# A nanobody against a Chloroflexota cupin

The nanobody covers a patch of strands and loops on a cupin type-2 domain-containing protein from Chloroflexota. The strands present leucine, isoleucine and proline among polar neighbours, while the loops are rich in acidic and hydrogen-bonding side chains. All structures and binding effects described here are computed predictions, not measurements.

Target sequence: MKKLKATIHKFSGHWPLKLRWENQRSRDYHASHVSSVSETWLIGKPEGAENFAMRYYKVGEEGFSRKEQHPYDHGILILHGQGLVHLGDSDHPISQGDVVYIPADMEHQLINTSQEPLGFLCIIPARREKNGAVVWADENIVFD

Starting nanobody: EVQLVESGGGLVQAGGSLRLSCVASGIISEKAALAWYRQPPGNERDWVATILRKRTFYADSVKGRFTVSRDNAKNTLYLQMNSLEPEDTATYYCWDDSRRIWGQGTLVTVSS

This is the structural model for those sequences.
Amino acid sequence: MKKLKATIHKFSGHWPLKLRWENQRSRDYHASHVSSVSETWLIGKPEGAENFAMRYYKVGEEGFSRKEQHPYDHGILILHGQGLVHLGDSDHPISQGDVVYIPADMEHQLINTSQEPLGFLCIIPARREKNGAVVWADENIVFD
Amino acid sequence: EVQLVESGGGLVQAGGSLRLSCVASGIISEKAALAWYRQPPGNERDWVATILRKRTFYADSVKGRFTVSRDNAKNTLYLQMNSLEPEDTATYYCWDDSRRIWGQGTLVTVSS
């Protein structure tokens, strides 16, 4: 029988602006010269996730994520703060509690419009096929 | 305490133009957004436009017709509204994201 293994990452931070987990994998990830984006991977390859990965992003004052598009979709839950999301050719206000679904290949960017950090969970596929090979979403990431 | 006061609303025929102003009683931070929202009669408040430093963002329904701008020396946010349609009829509010405060609103009525 296949051995099942579950993981619990205990919350060790403080809501809403100091979110931390025990054993978290984090890095600073810059999308602009104005402020940094931090990225924390909560579920991915080390947890044995085969279908989805889960990340927490914190976008600082005057910050924004990269303007990107990918051959996979994203599920996003805004945990704190407020801002705008660029989706295709449209912009939309977002705030705490909002859920954003981003289809595959849609251009997107999250923009912090306040002086408080914008924080969100982002769910993506854990793996995808690329040129006949399986590529893990957290392959080759260097964490701090 | 900083207050926001909108002005420039009124009655205008379809196809016409108006310029709204929002004057703050104190210094407005450039590091957070200023925005216009509108509330049509009997409806929820809808986002119209945002300015963050020199970047501007617009709701789809107003792109190409409305322009948001700011004058930091005057602590004033502007909304230039062109090619007005009856569906633009609403009370217009300014929003200061850094203080999370609203103005009291200015009514715009667009007749056909």
């Amino acid at each position: 029988m296949k051995k099942l293994k579950a993981t619990i990452h205990k919350f060790s931070g403080h809501w809403p602006l100091k979110l931390r987990w025990e054993n978290q994998r984090s890095r600073d990830y810059h999308a602009s010269h104005v402020s940094s984006v931090s990225e924390t991977w909560l579920i991915g390859k080390p947890e044995g996730a085969e279908n989805f990965a889960m990340r927490y992003y914190k976008v600082g004052e005057e910050g924004f994520s990269r303007k990107e598009q990918h051959p996979y979709d994203h599920g996003i839950l805004i945990l704190h703060g407020q801002g705008l999301v660029h989706l295709g050719d449209s912009d939309h206000p977002i705030s705490q509690g909002d859920v954003v679904y981003i289809p595959a290949d849609m251009e997107h960017q999250l923009i912090n419009t306040s002086q408080e950090p914008l924080g969100f969970l982002c769910i993506i596929p854990a793996r995808r096929e690329k040129n006949g090979a399986v590529v893990w979403a957290d392959e080759n990431i260097v964490f701090d | 305490e900083v207050q926001l006061v909108e002005s420039g609303g009124g009655l205008v025929q379809a196809g016409g133009s108006l310029r709204l102003s929002c004057v703050a009683s104190g210094i407005i931070s450039e590091k957070a957004a200023l925005a216009w929202y509108r509330q049509p009669p009997g409806n929820e408040r809808d986002w119209v436009a945002t300015i963050l430093r020199k970047r501007t963002f617009y709701a789809d329904s107003v792109k190409g017709r409305f322009t948001v701008s700011r004058d930091n020396a005057k602590n004033t946010l502007y909304l230039q509204m062109n090619s007005l349609e009856p569906e633009d009829t609403a009370t217009y509010y300014c929003w200061d994201d850094s203080r999370r405060i609203w103005g009291q609103g200015t009514l715009v009525t667009v007749s056909s």

Numbering runs sequentially along each chain, not by an antibody scheme. Each variant is built from and compared with the reference, the best design so far.

## The strand surface and its neighbouring loops

F57R, in CDR2, is predicted to destabilize the complex severely. The binder's Phe57 rests against target Leu84 and Ile111, and with arginine there is no reliable binding pose. A flexible, charged side chain is probably a poor cover for these hydrophobic residues.

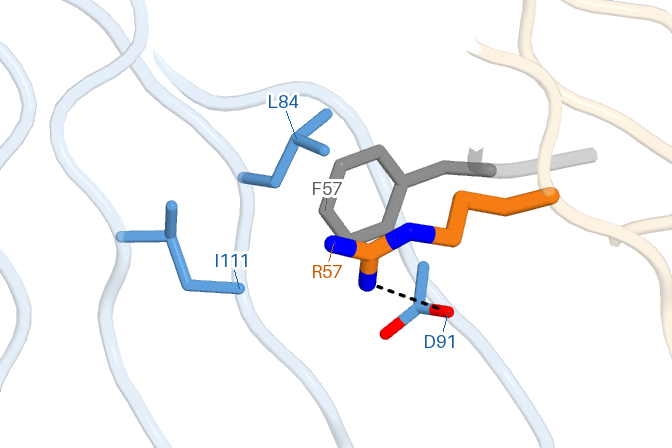
F57R, with the old side chain in gray, the new one in orange and target Leu84, Asp91 and Ile111 in blue. Here and below, any dashes link polar atoms that lie close in one sampled model; the text counts only contacts that most of the models share.

Together, R53H, S98Q and R100K are expected to reduce affinity. His53 replaces a salt bridge to target Glu62 with a hydrogen bond and packing, Gln98 leans on target Gln115, and Lys100 remains peripheral. Elsewhere, binder Lys31 loses its packing with target Glu61, and binder Ala33 its backbone hydrogen bond to target Thr113. These losses may outweigh the new packing, but no one mutation can be blamed.

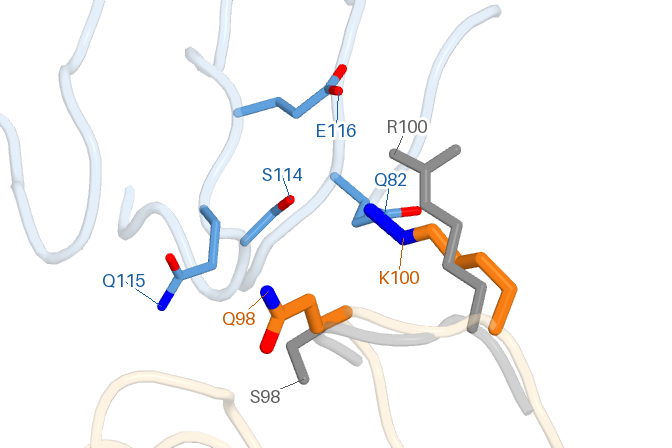
R100K and S98Q beside target Gln82, Ser114, Gln115 and Glu116.

K31F, in CDR1, is predicted to diminish binding sharply. Lys31 lies against target Glu61, Glu62 and Gln115, whereas the variant cannot be placed with confidence. A neutral ring presumably suits this acidic loop less than a positive charge does.

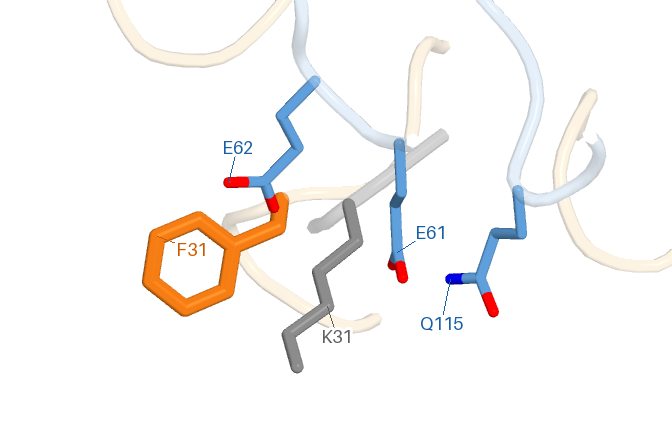
K31F next to target Glu61, Glu62 and Gln115.

With S29R, predicted affinity is essentially unchanged. Ser29 only grazes target Gln115; arginine packs against it, hydrogen-bonds to it and forms a salt bridge with target Glu61. However, the binder again loses the Lys31 packing with Glu61 and the Ala33 backbone bond. Gains and losses appear to cancel, and serine stays.

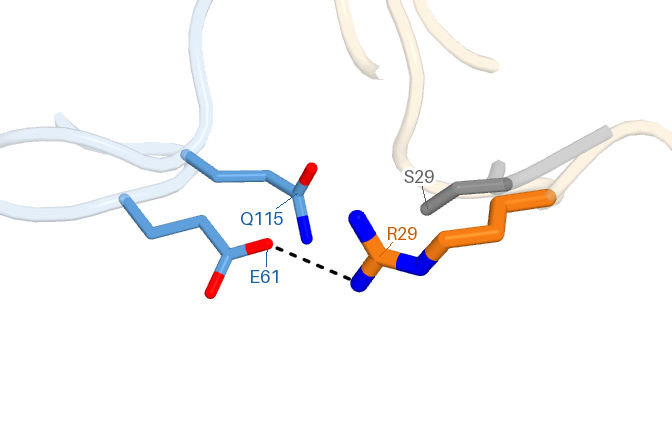
S29R with target Glu61 and Gln115.

K31D is expected to reduce affinity greatly. No dependable pose remains, plausibly because aspartate repels target Glu61 and Glu62, which the lysine lay against.

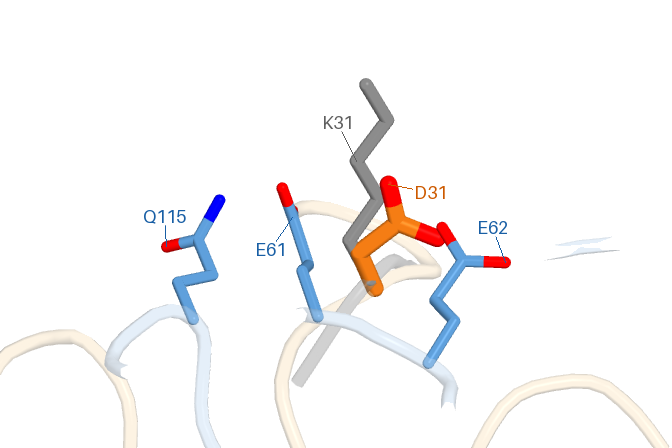
K31D overlaid on the reference pose, near target Glu61, Glu62 and Gln115.

The combination of R53V, Y58F and D97L is predicted to destabilize the complex strongly. It removes the charge that pairs with target Glu62 and the carboxylate of binder Asp97, a residue that hydrogen-bonds to target Gln82 and the Ser114 backbone. Binder Tyr58 only brushes target Asp91. The variant has no settled pose, and the individual effects cannot be separated.

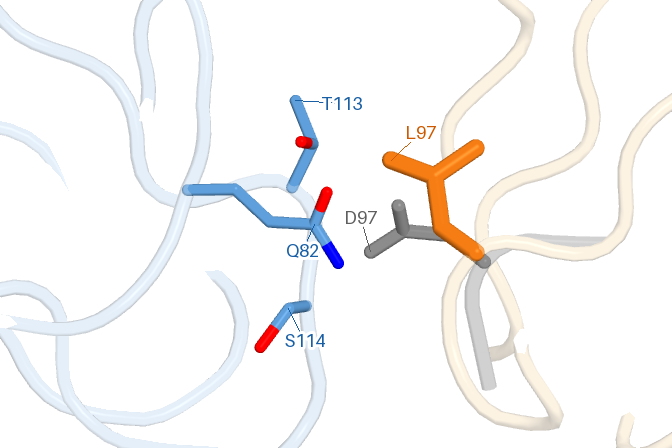
D97L among target Gln82, Thr113 and Ser114.

F57Y leaves predicted binding about where it was. Tyrosine covers target Leu84 and Ile111 as phenylalanine does, suggesting that the ring matters and the hydroxyl adds little. The reference keeps Phe57.

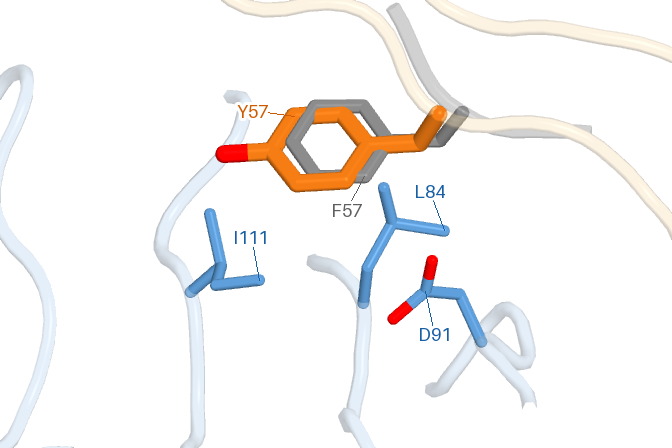
F57Y against target Leu84, Asp91 and Ile111.

Combining K31I, T50K and F57Y is predicted to diminish binding substantially, and no convincing pose emerges. Since F57Y is tolerated alone, suspicion falls on the other mutations. Ile31 removes the positive charge beside the target's acidic loop, and Lys50 puts a long, charged side chain where threonine met target Leu84.

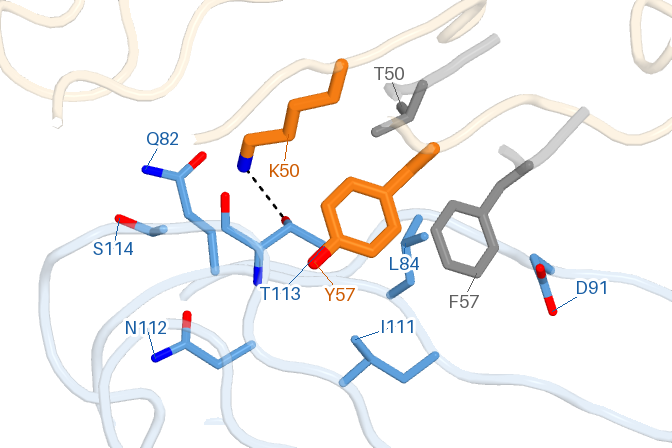
F57Y and T50K with target residues including Leu84, Asp91 and Ile111.

A large drop in affinity is expected from A32Q, R53E and D97Y together. Glu53 reverses the charge facing target Glu62, Gln32 adds bulk where alanine meets target Gln115, and Tyr97 replaces the hydrogen-bonding aspartate. Repulsion and crowding are both plausible, but there is no trustworthy pose to distinguish them.

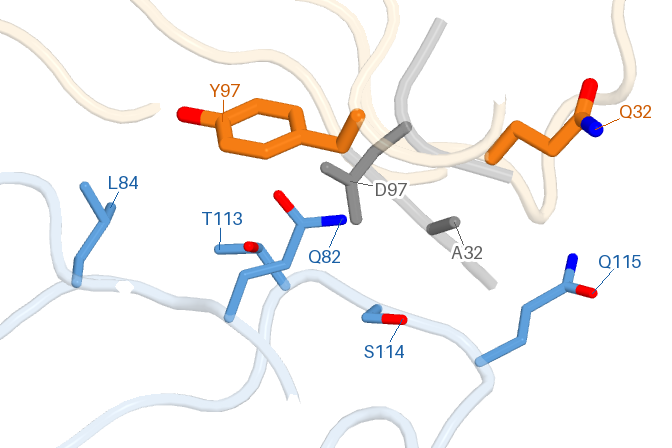
D97Y and A32Q near target Gln82, Thr113, Ser114 and Gln115.

## The target's Gln115 loop and Leu84 patch

S98N, in CDR3, is predicted to stabilize the complex. Serine hardly reaches target Gln115, while the longer asparagine packs against it and hydrogen-bonds to both its side chain and its backbone. Binder Ser29 also gains a hydrogen bond to Gln115, and binder Lys31 a salt bridge to target Glu61. The binder's Asp97 backbone now bonds to target Gln82, although its packing with target Ser114 is lost. This broader polar network probably explains the gain, and the variant becomes the reference.

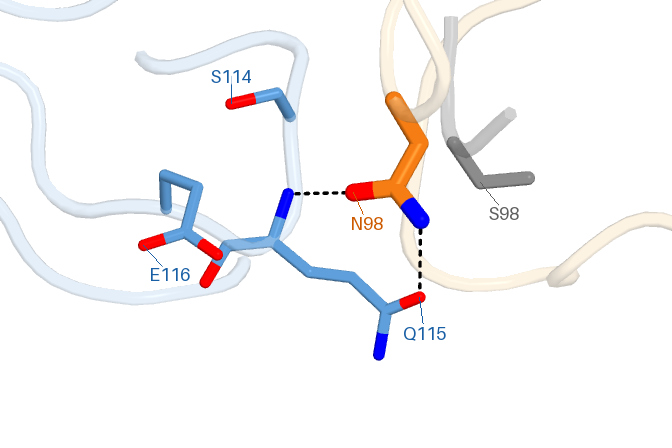
S98N alongside target Ser114, Gln115 and Glu116.

On this background, F57L is expected to reduce affinity steeply. The ring's contact with target Leu84 and Ile111 gives way to an uncertain pose. Leucine is also hydrophobic, so the position seems to need a broad, flat surface as well.

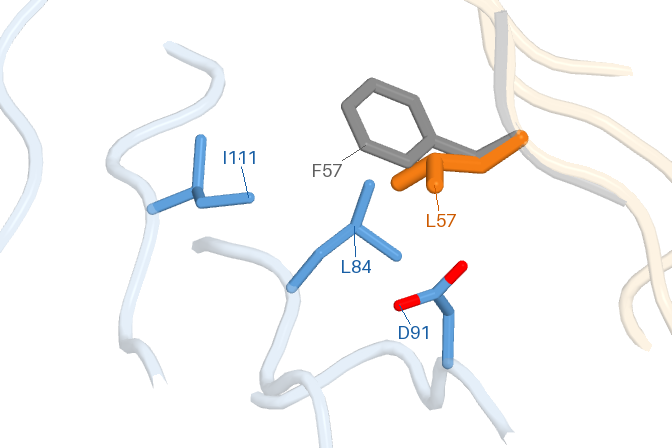
F57L superimposed on the reference pose, with target Leu84, Asp91 and Ile111.

L52K, R55E and F57H jointly are predicted to destabilize the complex severely. Binder Leu52 and Arg55 make only glancing contacts around target Ile111, and both mutations alter charge there. His57 offers a smaller, more polar ring to the hydrophobic patch. Any of these changes could contribute to the lack of a reliable pose.

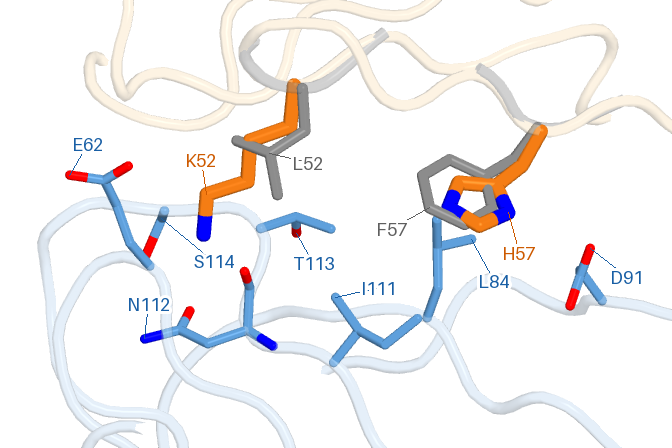
L52K and F57H laid onto the reference pose, with target residues including Leu84, Ile111, Asn112 and Thr113.

F57N is predicted to diminish binding greatly, leaving the nanobody without a clear placement. A small polar amide is unlikely to replace the ring's coverage of target Leu84 and Ile111.

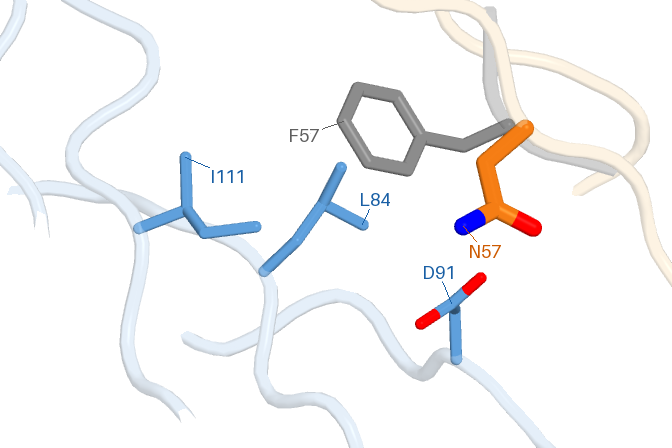
F57N overlaid on the reference pose, beside target Leu84, Asp91 and Ile111.

## Around target Gln82 and Glu116

The variant carrying A32Q, T50V and D97T is expected to have much lower affinity. In the reference, binder Ala32 touches target Ser114, binder Thr50 touches target Leu84, and binder Asp97 hydrogen-bonds to target Gln82 and Thr113. Glutamine may crowd the loop and threonine may not reproduce those bonds, but the pose is too uncertain to tell.

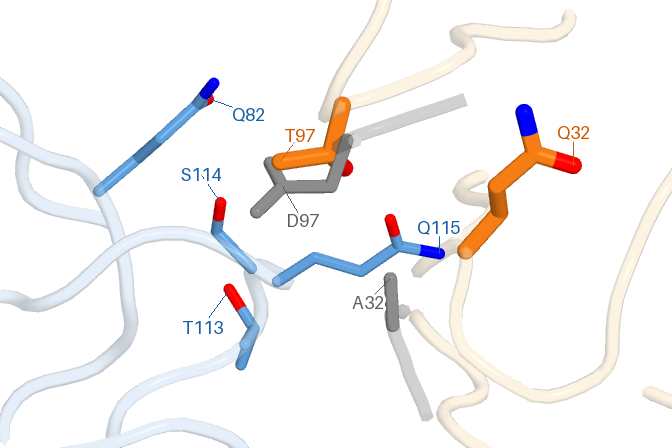
D97T and A32Q with target Gln82, Thr113, Ser114 and Gln115.

D97F is predicted to boost binding. Phenylalanine gives up the aspartate's hydrogen bonds and lies against target Gln82, Thr113 and Ser114. Binder Phe57 gains contact with target Asp91, while the binder loses the Lys31 salt bridge and the Asn98 bond to the target backbone. Polar residues can offer useful packing surface, and covering them with a ring may cost less than stripping water from a carboxylate. The earlier leucine, tyrosine and threonine at this position came with other mutations, so their own effects remain unknown. D97F joins S98N in the reference.

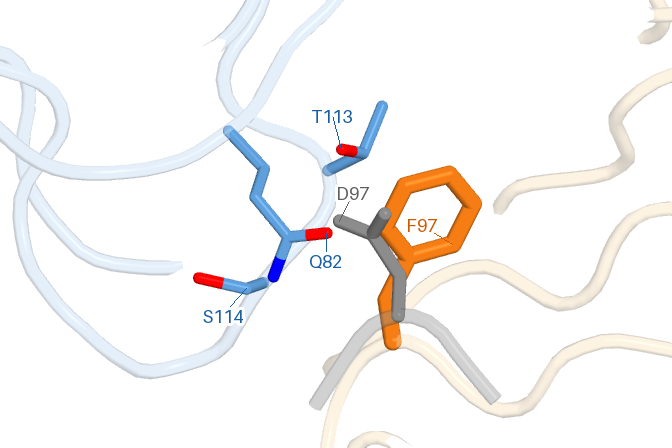
D97F beside target Gln82, Thr113 and Ser114.

R100K has no appreciable effect on the predicted stability of the complex. In this reference, binder Arg100 forms a salt bridge with target Glu116, and lysine preserves it. Either positive side chain seems to serve, so the reference is unchanged.

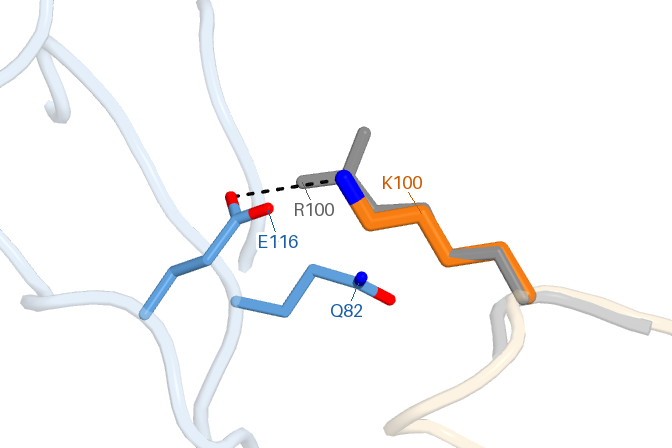
R100K near target Gln82 and Glu116.

## CDR2 and CDR3 across the site

F57W, N98A and R100K together are expected to enhance affinity. Trp57 contacts the same target residues as phenylalanine: Leu84, Asp91 and Ile111. Ala98 loses the hydrogen bond and nearly all contact with target Gln115, while Lys100 keeps the salt bridge to target Glu116. Fuller coverage by the larger ring is a plausible cause, but the contacts alone do not explain the gain, and no variant isolates F57W. All three mutations are carried forward.

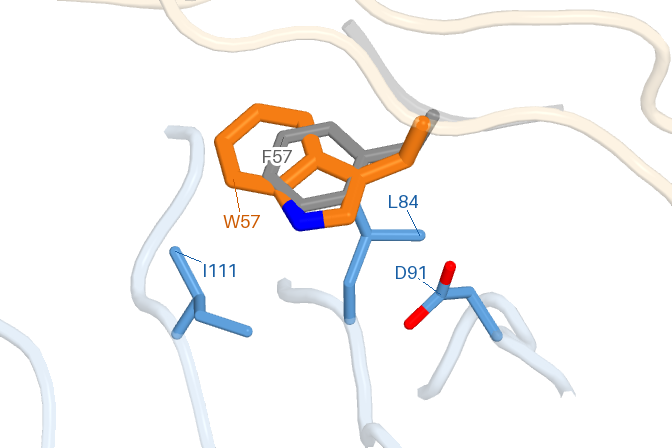
F57W with target Leu84, Asp91 and Ile111.

R55Y is predicted to diminish binding sharply. Binder Arg55 rests against target Phe64, whereas tyrosine makes no consistent target contact, and binder Lys31 loses its packing with target Glu61. Arginine's flexible reach, and perhaps the attraction of its charge to an aromatic ring, may suit this spot. Arg55 stays.

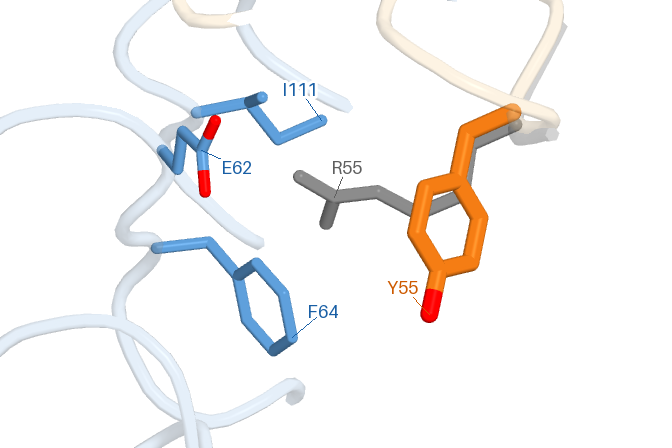
R55Y near target Glu62, Phe64 and Ile111.

## The whole interface

The best design differs from the start by F57W, D97F, S98A and R100K, and is predicted to bind far more strongly, with a confidently modelled interface.

Final nanobody: EVQLVESGGGLVQAGGSLRLSCVASGIISEKAALAWYRQPPGNERDWVATILRKRTWYADSVKGRFTVSRDNAKNTLYLQMNSLEPEDTATYYCWDFARKIWGQGTLVTVSS

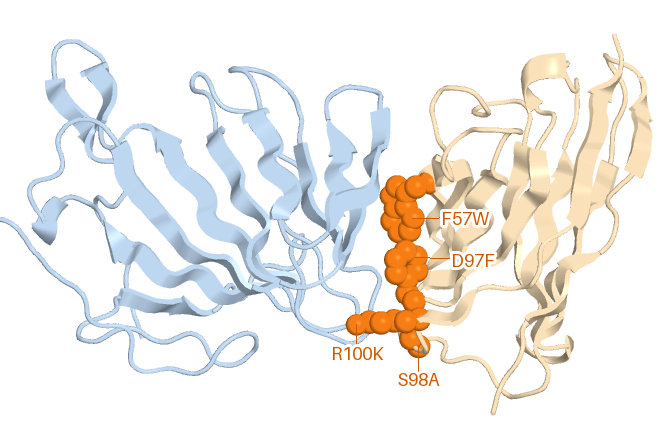
The final complex, with the target in pale blue, the binder in pale orange and side chains that differ from the start as orange spheres.

The predictions favor aromatic packing at two binder positions. Position 57 takes phenylalanine, tyrosine or, in the best design, tryptophan over target Leu84 and Ile111. Position 97 prefers phenylalanine to aspartate against target Gln82, Thr113 and Ser114. Around them, the models favor positive binder residues: Lys31 and Arg53 at the target's Glu61–Glu62 loop, Arg55 on target Phe64, and lysine or arginine at 100 facing target Glu116. Asparagine at 98 improves on serine, although the best design does without its hydrogen bonds.

That design also retains the binder's Trp47 and Thr50 packing, its small Ala32 and Ala33, and hydrogen bonds from Asp60 and Lys63, none of which is tested alone. The predictions argue against arginine, leucine or asparagine at 57, aspartate or phenylalanine at 31, and tyrosine at 55. They also suggest caution with new contacts that cost the Ala33 backbone bond to target Thr113.